The target was a CcdB family protein from Pseudomonadota.

Target sequence: MAQFDVHRNPGRLKDAIPFVVIVQSRRFDAHARRLVAPLLAADAAGADRYPDLAPRFTIEGRGVVLDPLQLQTVPREVLGPRVASLAADAHAARIIAAIDAVLSTSAG

Starting nanobody, numbered sequentially along the chain: QVQLQESGGGLVQAGGSLRLSCAASGSVSGLNAMTWYRQAPGKQREWVATMFWSGSINYASSVEGRFTLSRDNAKNTVYLQMNSLKPEDTAVYYCNLAQLLFDYWGQGTQVTVSS

Modelled complex:
Amino acid sequence: MAQFDVHRNPGRLKDAIPFVVIVQSRRFDAHARRLVAPLLAADAAGADRYPDLAPRFTIEGRGVVLDPLQLQTVPREVLGPRVASLAADAHAARIIAAIDAVLSTSAG
Amino acid sequence: QVQLQESGGGLVQAGGSLRLSCAASGSVSGLNAMTWYRQAPGKQREWVATMFWSGSINYASSVEGRFTLSRDNAKNTVYLQMNSLKPEDTAVYYCNLAQLLFDYWGQGTQVTVSS
């Protein structure tokens, strides 16, 4: 499983958070954990909290919003099969820009 | 890894009130839902109420108007205020924390409502 792979959320919050996307670079592919960002359903409460920052995508016909303030590491074995990839350059750039904006020291 | 601790159960007469607490410790994410379930002996577990990270709250029809969820974010604690208690509210009450990919359960707290 690679950077920008999208996986289905099997948990109880799957209606509001249907997917996760792996954001760690491939140099960490041997690591036991995966750094993921949640992909919120576009109509879920809180999905529009950061409209200029949070990138939007379509996964399996669903509109989703990446929440860059909710990154987590999870054990790789809890992630099921990949269902999509956001590795295309334009998608990847928007994801990395959102995470960089969260981490930037130059906010003002 | 999250641990949940329920408290506040006990014996109360019908018409009385109790406040249950579910305190979460460990790595609680900002995207979560806290749910109370209850289970009487020999019966199926019953959903009672859910509070989502957004502040949205849903109640089961059997408790709406009598039970109120609230939270204290500084203490990572959700409260279930139970008013106008009835003998049919007698059960073990469990809290559940749903997060991204995982959910966690407390061990339960007994509520007994006598007539």

All structures here were computed, and every outcome reflects a prediction about the interface, not a measured affinity.

## Trial 1: L31R/A33D

The starting design was the first baseline. In its CDR1, Leu31 lay against target Ile17, Pro38 and Gln70, while Ala33 grazed target Leu13. The substitutions were predicted to be very harmful, leaving no reliable pose. Charges probably suited these largely nonpolar surroundings poorly.

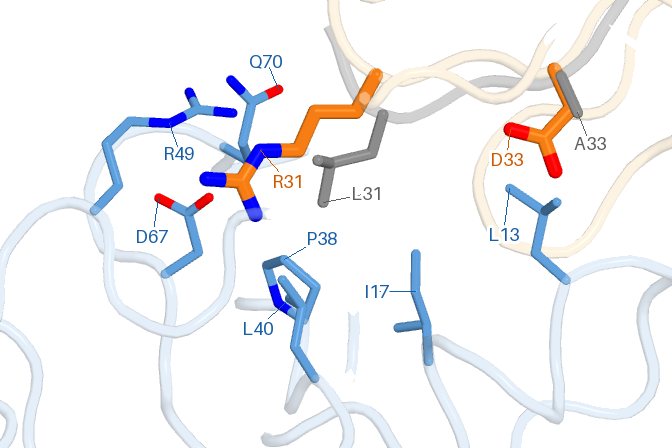
L31R/A33D overlaid on the baseline pose near target Leu13, Ile17, Pro38 and Gln70, with old side chains gray, new ones orange and target residues blue. Each close-up shows one of several predicted models, with close polar atoms joined by dashes; a bond that most other predictions lack is treated as absent in the text.

## Trial 2: N32I/L101G

Binder Asn32 brushed target Leu13, and Leu101, in CDR3, rested on target Asn9 and Val74. The prediction was one of severe harm. Glycine has no side chain, so lost packing at 101 was a plausible cause.

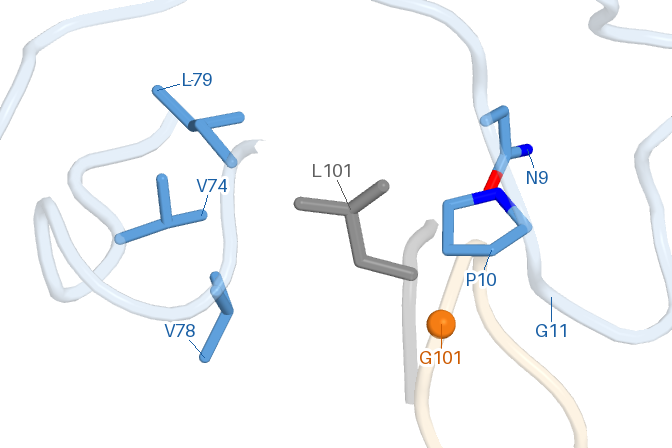
L101G placed on the baseline pose beside target Asn9 and Val74.

## Trial 3: N32R/N96Y

Both binder asparagines were marginal, Asn32 near target Leu13 and Asn96 near target Arg12. Replacing them was predicted to do great harm. Such light contacts hardly explained it, though the larger side chains may have caused crowding.

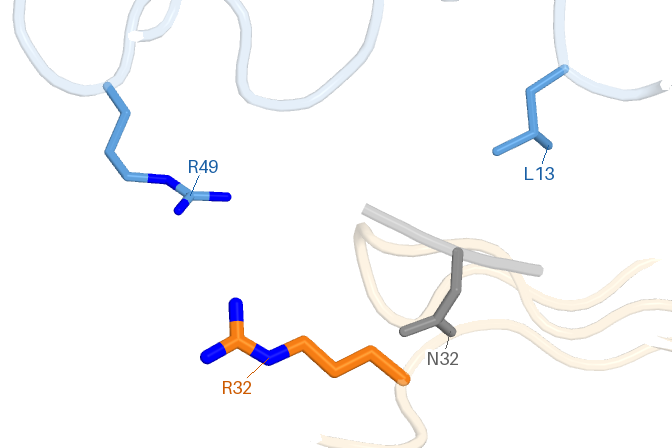
N32R superimposed on the baseline pose near target Leu13 and Arg49.

## Trial 4: L100G/D103R

In the binder's CDR3, Leu100 met target Ile17, Val20, Pro38 and Gln72, and Asp103 formed a salt bridge with target Arg12. This pair was predicted to be strongly harmful. It removed a hydrophobic side chain and set one positive charge against another, and either could have sufficed.

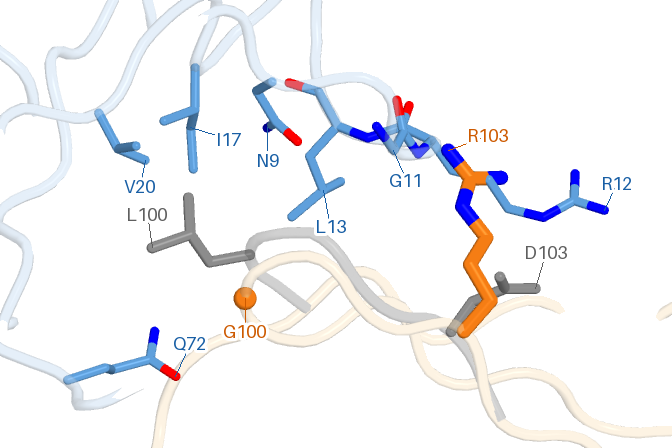
L100G/D103R on the baseline pose, with target Arg12, Ile17, Val20 and Gln72.

## Trial 5: G30F/N32V

The backbone of binder Gly30 hydrogen-bonded to target Gln70, while Asn32 skimmed target Leu13. A large harmful effect was predicted, and the placement became uncertain. An aromatic ring and a branched valine may together have reshaped CDR1.

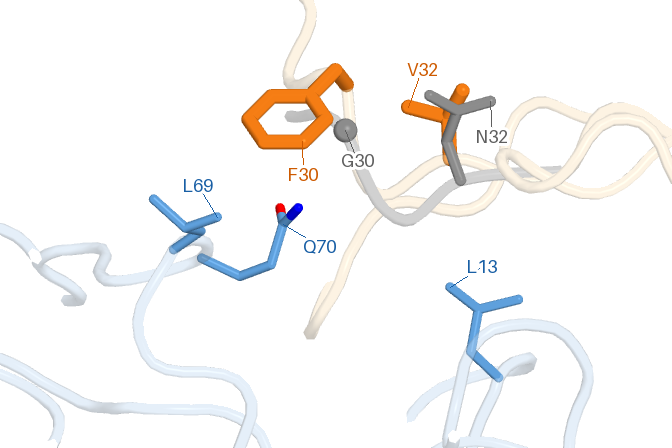
G30F/N32V near target Leu13, Leu69 and Gln70.

## Trial 6: G30Y/L101Y

Tyrosines replaced binder Gly30, with its backbone bond to target Gln70, and Leu101, which touched target Asn9 and Val74. They were predicted to be very harmful. A hydroxyl among the target's valines may have been costly, although position 30 could also have been responsible.

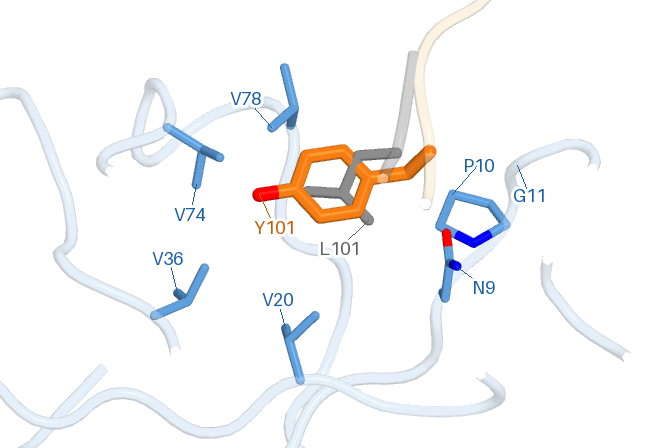
L101Y laid onto the baseline pose among target Asn9, Val20, Val36 and Val74.

## Trial 7: S29K/L101F

Binder Ser29 only skirted target Gln70 and Gln72, while Leu101 sat on target Asn9 and Val74. The substitutions were predicted to be helpful, and both entered the baseline.

Phe101 kept the leucine's contacts and added target Pro10, Val20, Val78 and Leu79, whereas Lys29 merely grazed target Gln72. Elsewhere, binder Trp105 reached target Arg12, Gly30 lost its hydrogen bond, and Leu100 left target Pro38. A nonpolar ring filling a hydrophobic patch seemed the likeliest explanation, though it was not tested alone.

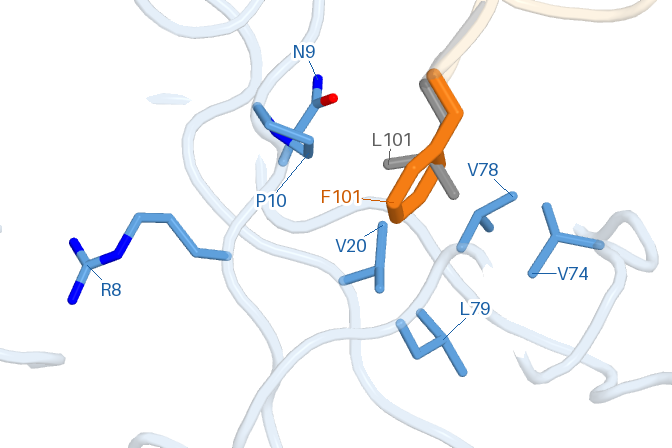
L101F among target Asn9, Pro10, Val20, Val74, Val78 and Leu79.

## Trial 8: L31S/F102Y

Binder Leu31 now contacted target Ile17, Pro38, Leu40 and Gln70, with a backbone hydrogen bond to the last. Binder Phe102 lay on target Pro75 and Val78. The change was predicted to be highly harmful, perhaps because both substitutions brought hydroxyls to nonpolar surfaces and serine filled less space.

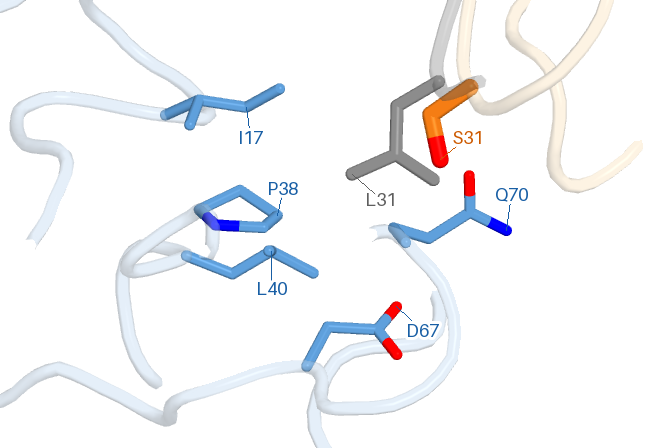
L31S overlaid on the baseline pose near target Ile17, Pro38, Leu40 and Gln70.

## Trial 9: L31D/L100I

These binder leucines shared target Ile17, with Leu31 also reaching target Pro38, Leu40 and Gln70, and Leu100 target Val20 and Gln72. Severe harm was predicted. Burying aspartate was the more obvious suspect, but isoleucine's different branching might also have mattered.

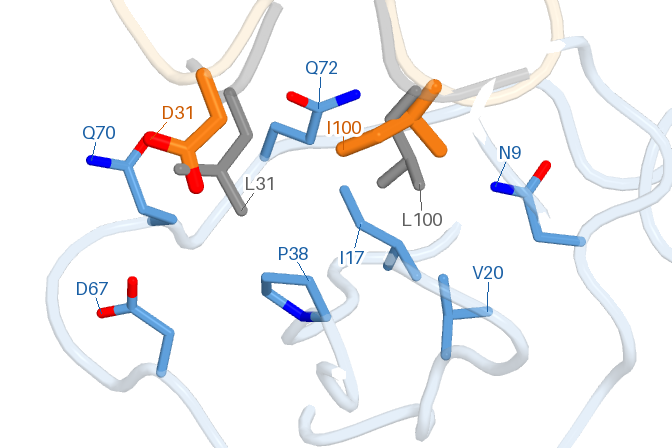
L31D/L100I on the baseline pose beside target Ile17, Val20, Pro38 and Asp67.

## Trial 10: N58K/D103E

Binder Asn58, in CDR2, had no lasting target contact, while Asp103 paired with target Arg12. The combination was predicted to be very harmful, with no dependable pose. Glutamate kept the negative charge, so its extra length may have upset the salt bridge's geometry.

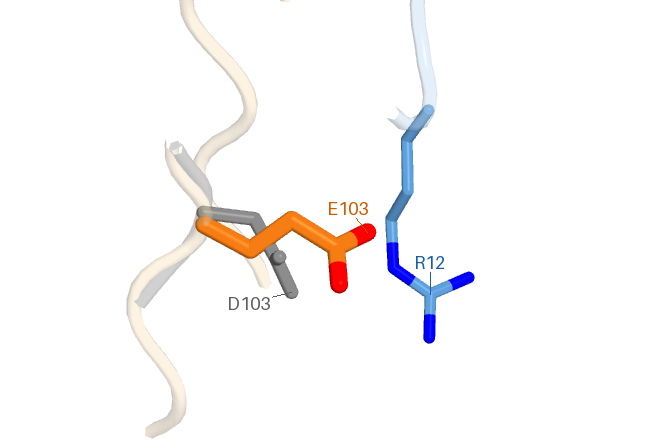
D103E superimposed on the baseline pose next to target Arg12.

## Trial 11: L31W/L100G

Binder Leu31 and Leu100 covered the target surface around Ile17, toward Pro38 and Val20 respectively. Exchanging them was predicted to be strongly harmful. Tryptophan may have been too bulky for one site while glycine left the other empty.

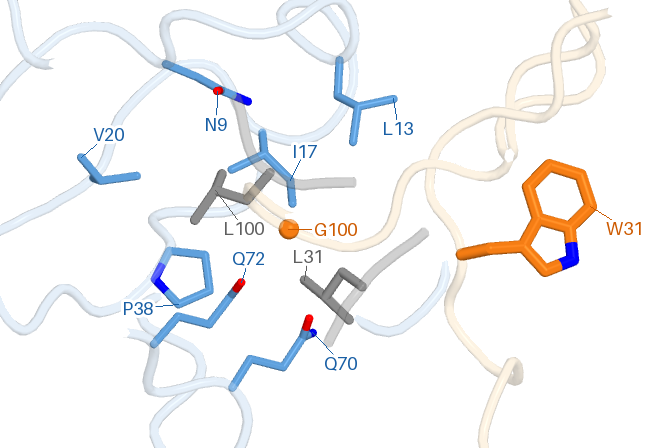
L31W/L100G with target Ile17, Val20, Pro38, Gln70 and Gln72.

## Trial 12: L31R/N32Q

Binder Leu31 nestled against target Ile17, Pro38, Leu40 and Gln70, and Asn32 just reached target Leu13. The predicted effect was very harmful. Arg31 had now fared badly with different partners, suggesting that a long, charged side chain could not stand in for leucine.

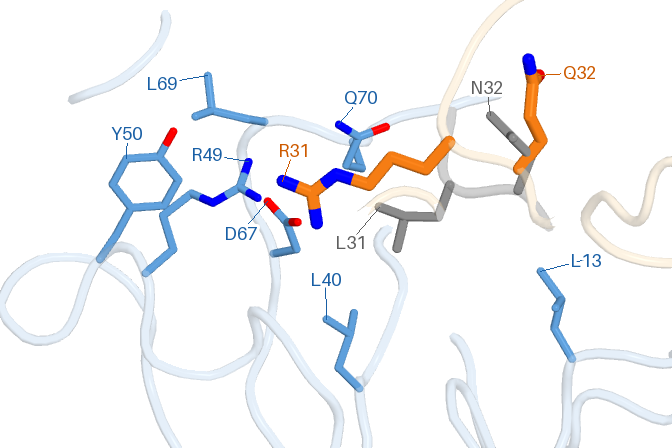
L31R/N32Q laid onto the baseline pose near target Leu13, Leu40, Asp67 and Gln70.

## Trial 13: G30N/L31I

Binder Gly30 by now only brushed target Gln70 and Gln72, while Leu31 held the patch around target Ile17 and Pro38. Great harm was predicted. Isoleucine preserved hydrophobicity, so either shape mattered at 31 or asparagine disturbed the loop.

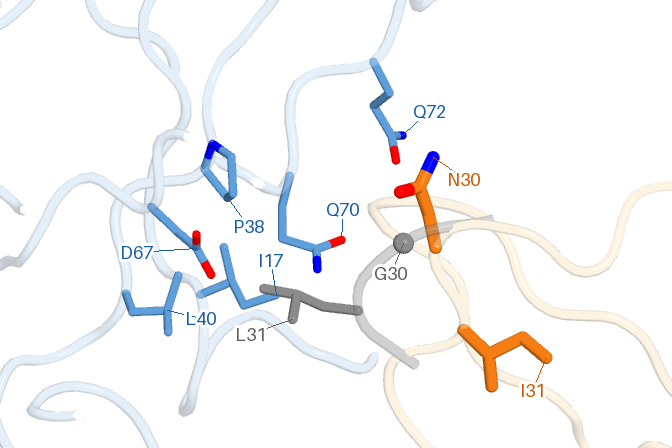
G30N/L31I on the baseline pose beside target Ile17, Pro38, Gln70 and Gln72.

## Trial 14: G30S/F102L

Binder Gly30 lay at the edge of target Gln70 and Gln72, and Phe102 covered target Pro75 and Val78. These substitutions were predicted to be highly harmful. Leucine may have lacked the ring's broad, flat surface, though serine's role was unresolved.

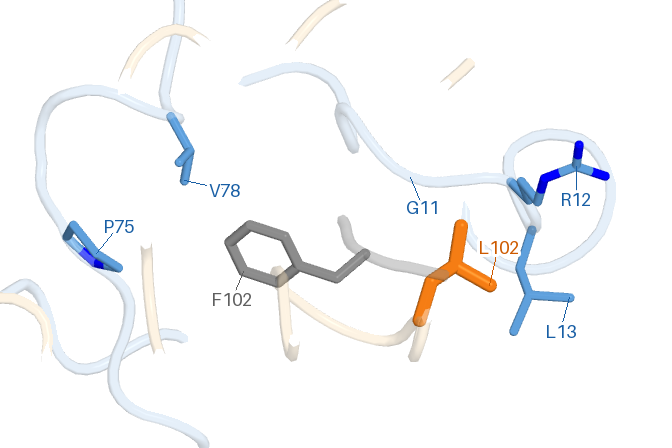
F102L near target Pro75 and Val78.

## Trial 15: S54D/N58K

In the binder's CDR2, Ser54 touched target Ala45, and Asn58 made no persistent contact. The pair was predicted to be helpful and was carried into the baseline.

Asp54 stayed against target Ala45, and Lys58 still had no steady partner. Neighboring binder Trp53, however, gained packing against target Ala45 and a hydrogen bond to its backbone, so the benefit may have been indirect. Lys58's presence here also pointed to D103E as the likelier problem in trial 10.

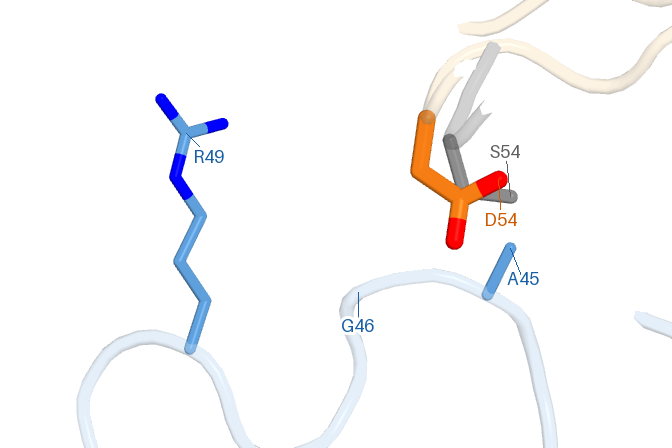
S54D beside target Ala45, Gly46 and Arg49.

## Trial 16: L100D/F101H

Binder Leu100 contacted target Asn9, Ile17, Val20 and Gln72, while Phe101 contacted target Pro10, Val20, Val74, Val78 and Leu79. The prediction was again very harmful, with no trustworthy placement. A charge and a polar ring probably matched this hydrophobic surface poorly.

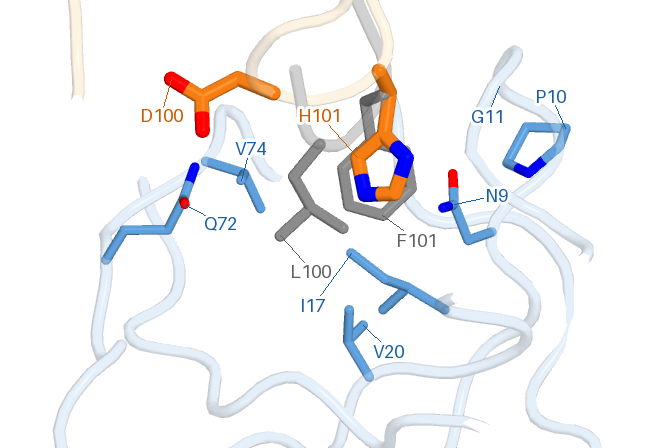
L100D/F101H overlaid on the baseline pose near target Asn9, Ile17, Val20 and Val74.

## Trial 17: G30T/F101T

Threonines replaced binder Gly30, which skimmed target Gln70 and Gln72, and Phe101, seated among target Val20, Val74 and Leu79. They were predicted to do severe harm. Small, polar threonine was unlikely to fill the space the ring had occupied.

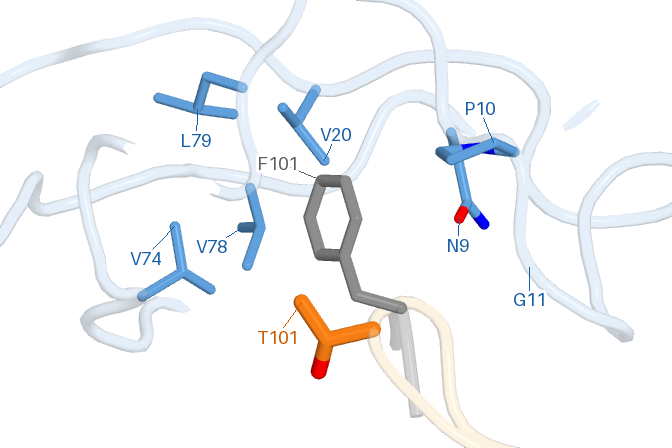
F101T placed on the baseline pose among target Val20, Val74, Val78 and Leu79.

## Trial 18: G30L/F52V

Both binder residues were peripheral, Gly30 near target Gln70 and Gln72, and Phe52 near target Ala45. The substitutions were predicted to be helpful, and both were kept.

Leu30 settled against target Gln70, while Val52 remained marginal. Binder Leu31 lost contact with target Leu40, and Trp53 with target Leu13. Leucine's added packing may have outweighed those losses, but the contacts did not settle it. Earlier replacements of Gly30 had all accompanied other potentially damaging substitutions, so glycine had never been shown to be essential.

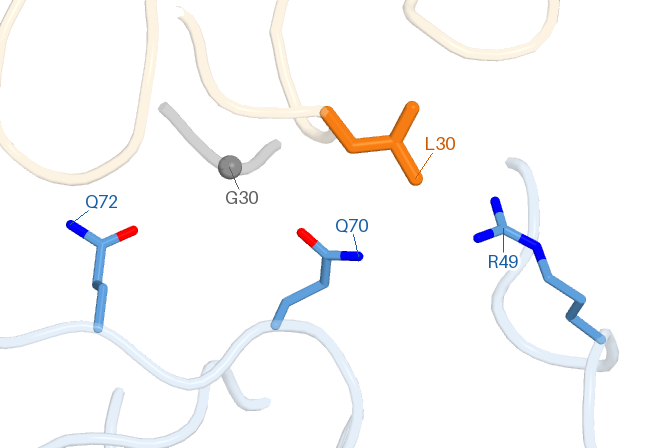
G30L with target Arg49, Gln70 and Gln72.

## What the predictions favored

The best design overall carried S29K/G30L/F52V/S54D/N58K/L101F. It had a confidently modelled interface and was predicted to be a large improvement on the start.

Final sequence: QVQLQESGGGLVQAGGSLRLSCAASGSVKLLNAMTWYRQAPGKQREWVATMVWDGSIKYASSVEGRFTLSRDNAKNTVYLQMNSLKPEDTAVYYCNLAQLFFDYWGQGTQVTVSS

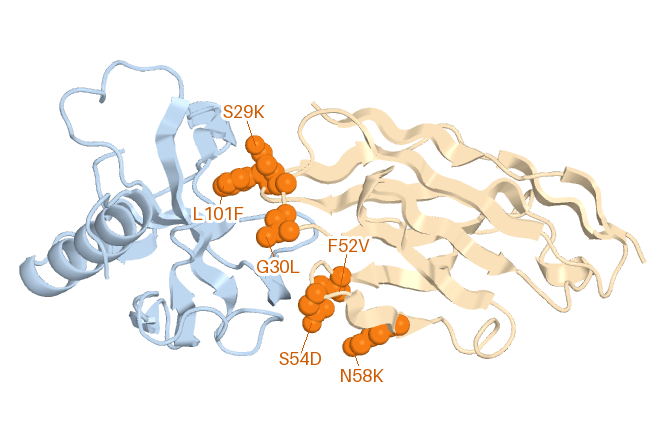
The final complex, with the target pale blue, the binder pale orange and side chains that differ from the start as orange spheres.

Because substitutions came in pairs, preferences at single positions remained inferences. The predictions favored well-fitted nonpolar side chains on the binder: Leu31 against target Ile17 and Pro38, Leu100 against target Val20 and Gln72, Phe101 in the patch around target Val74 and Leu79, and Phe102 on target Val78. Target Arg12 appeared to want the short acidic side chain of binder Asp103, supported by a hydrogen bond from framework Tyr37, although binder Arg45 left a like charge nearby. Binder Trp53 bridged target Ala16, Ile17 and Ala45, and peripheral positions such as 29, 30, 52, 54 and 58 left room for change.

The predictions argued against charged, polar or much smaller side chains at binder positions 31, 100, 101 and 102, and against reversing the charge at 103. Even conservative substitutions such as L31I, L100I, F102Y and D103E appeared only in strongly disfavored designs, suggesting that this target rewarded precise shape as well as suitable chemistry.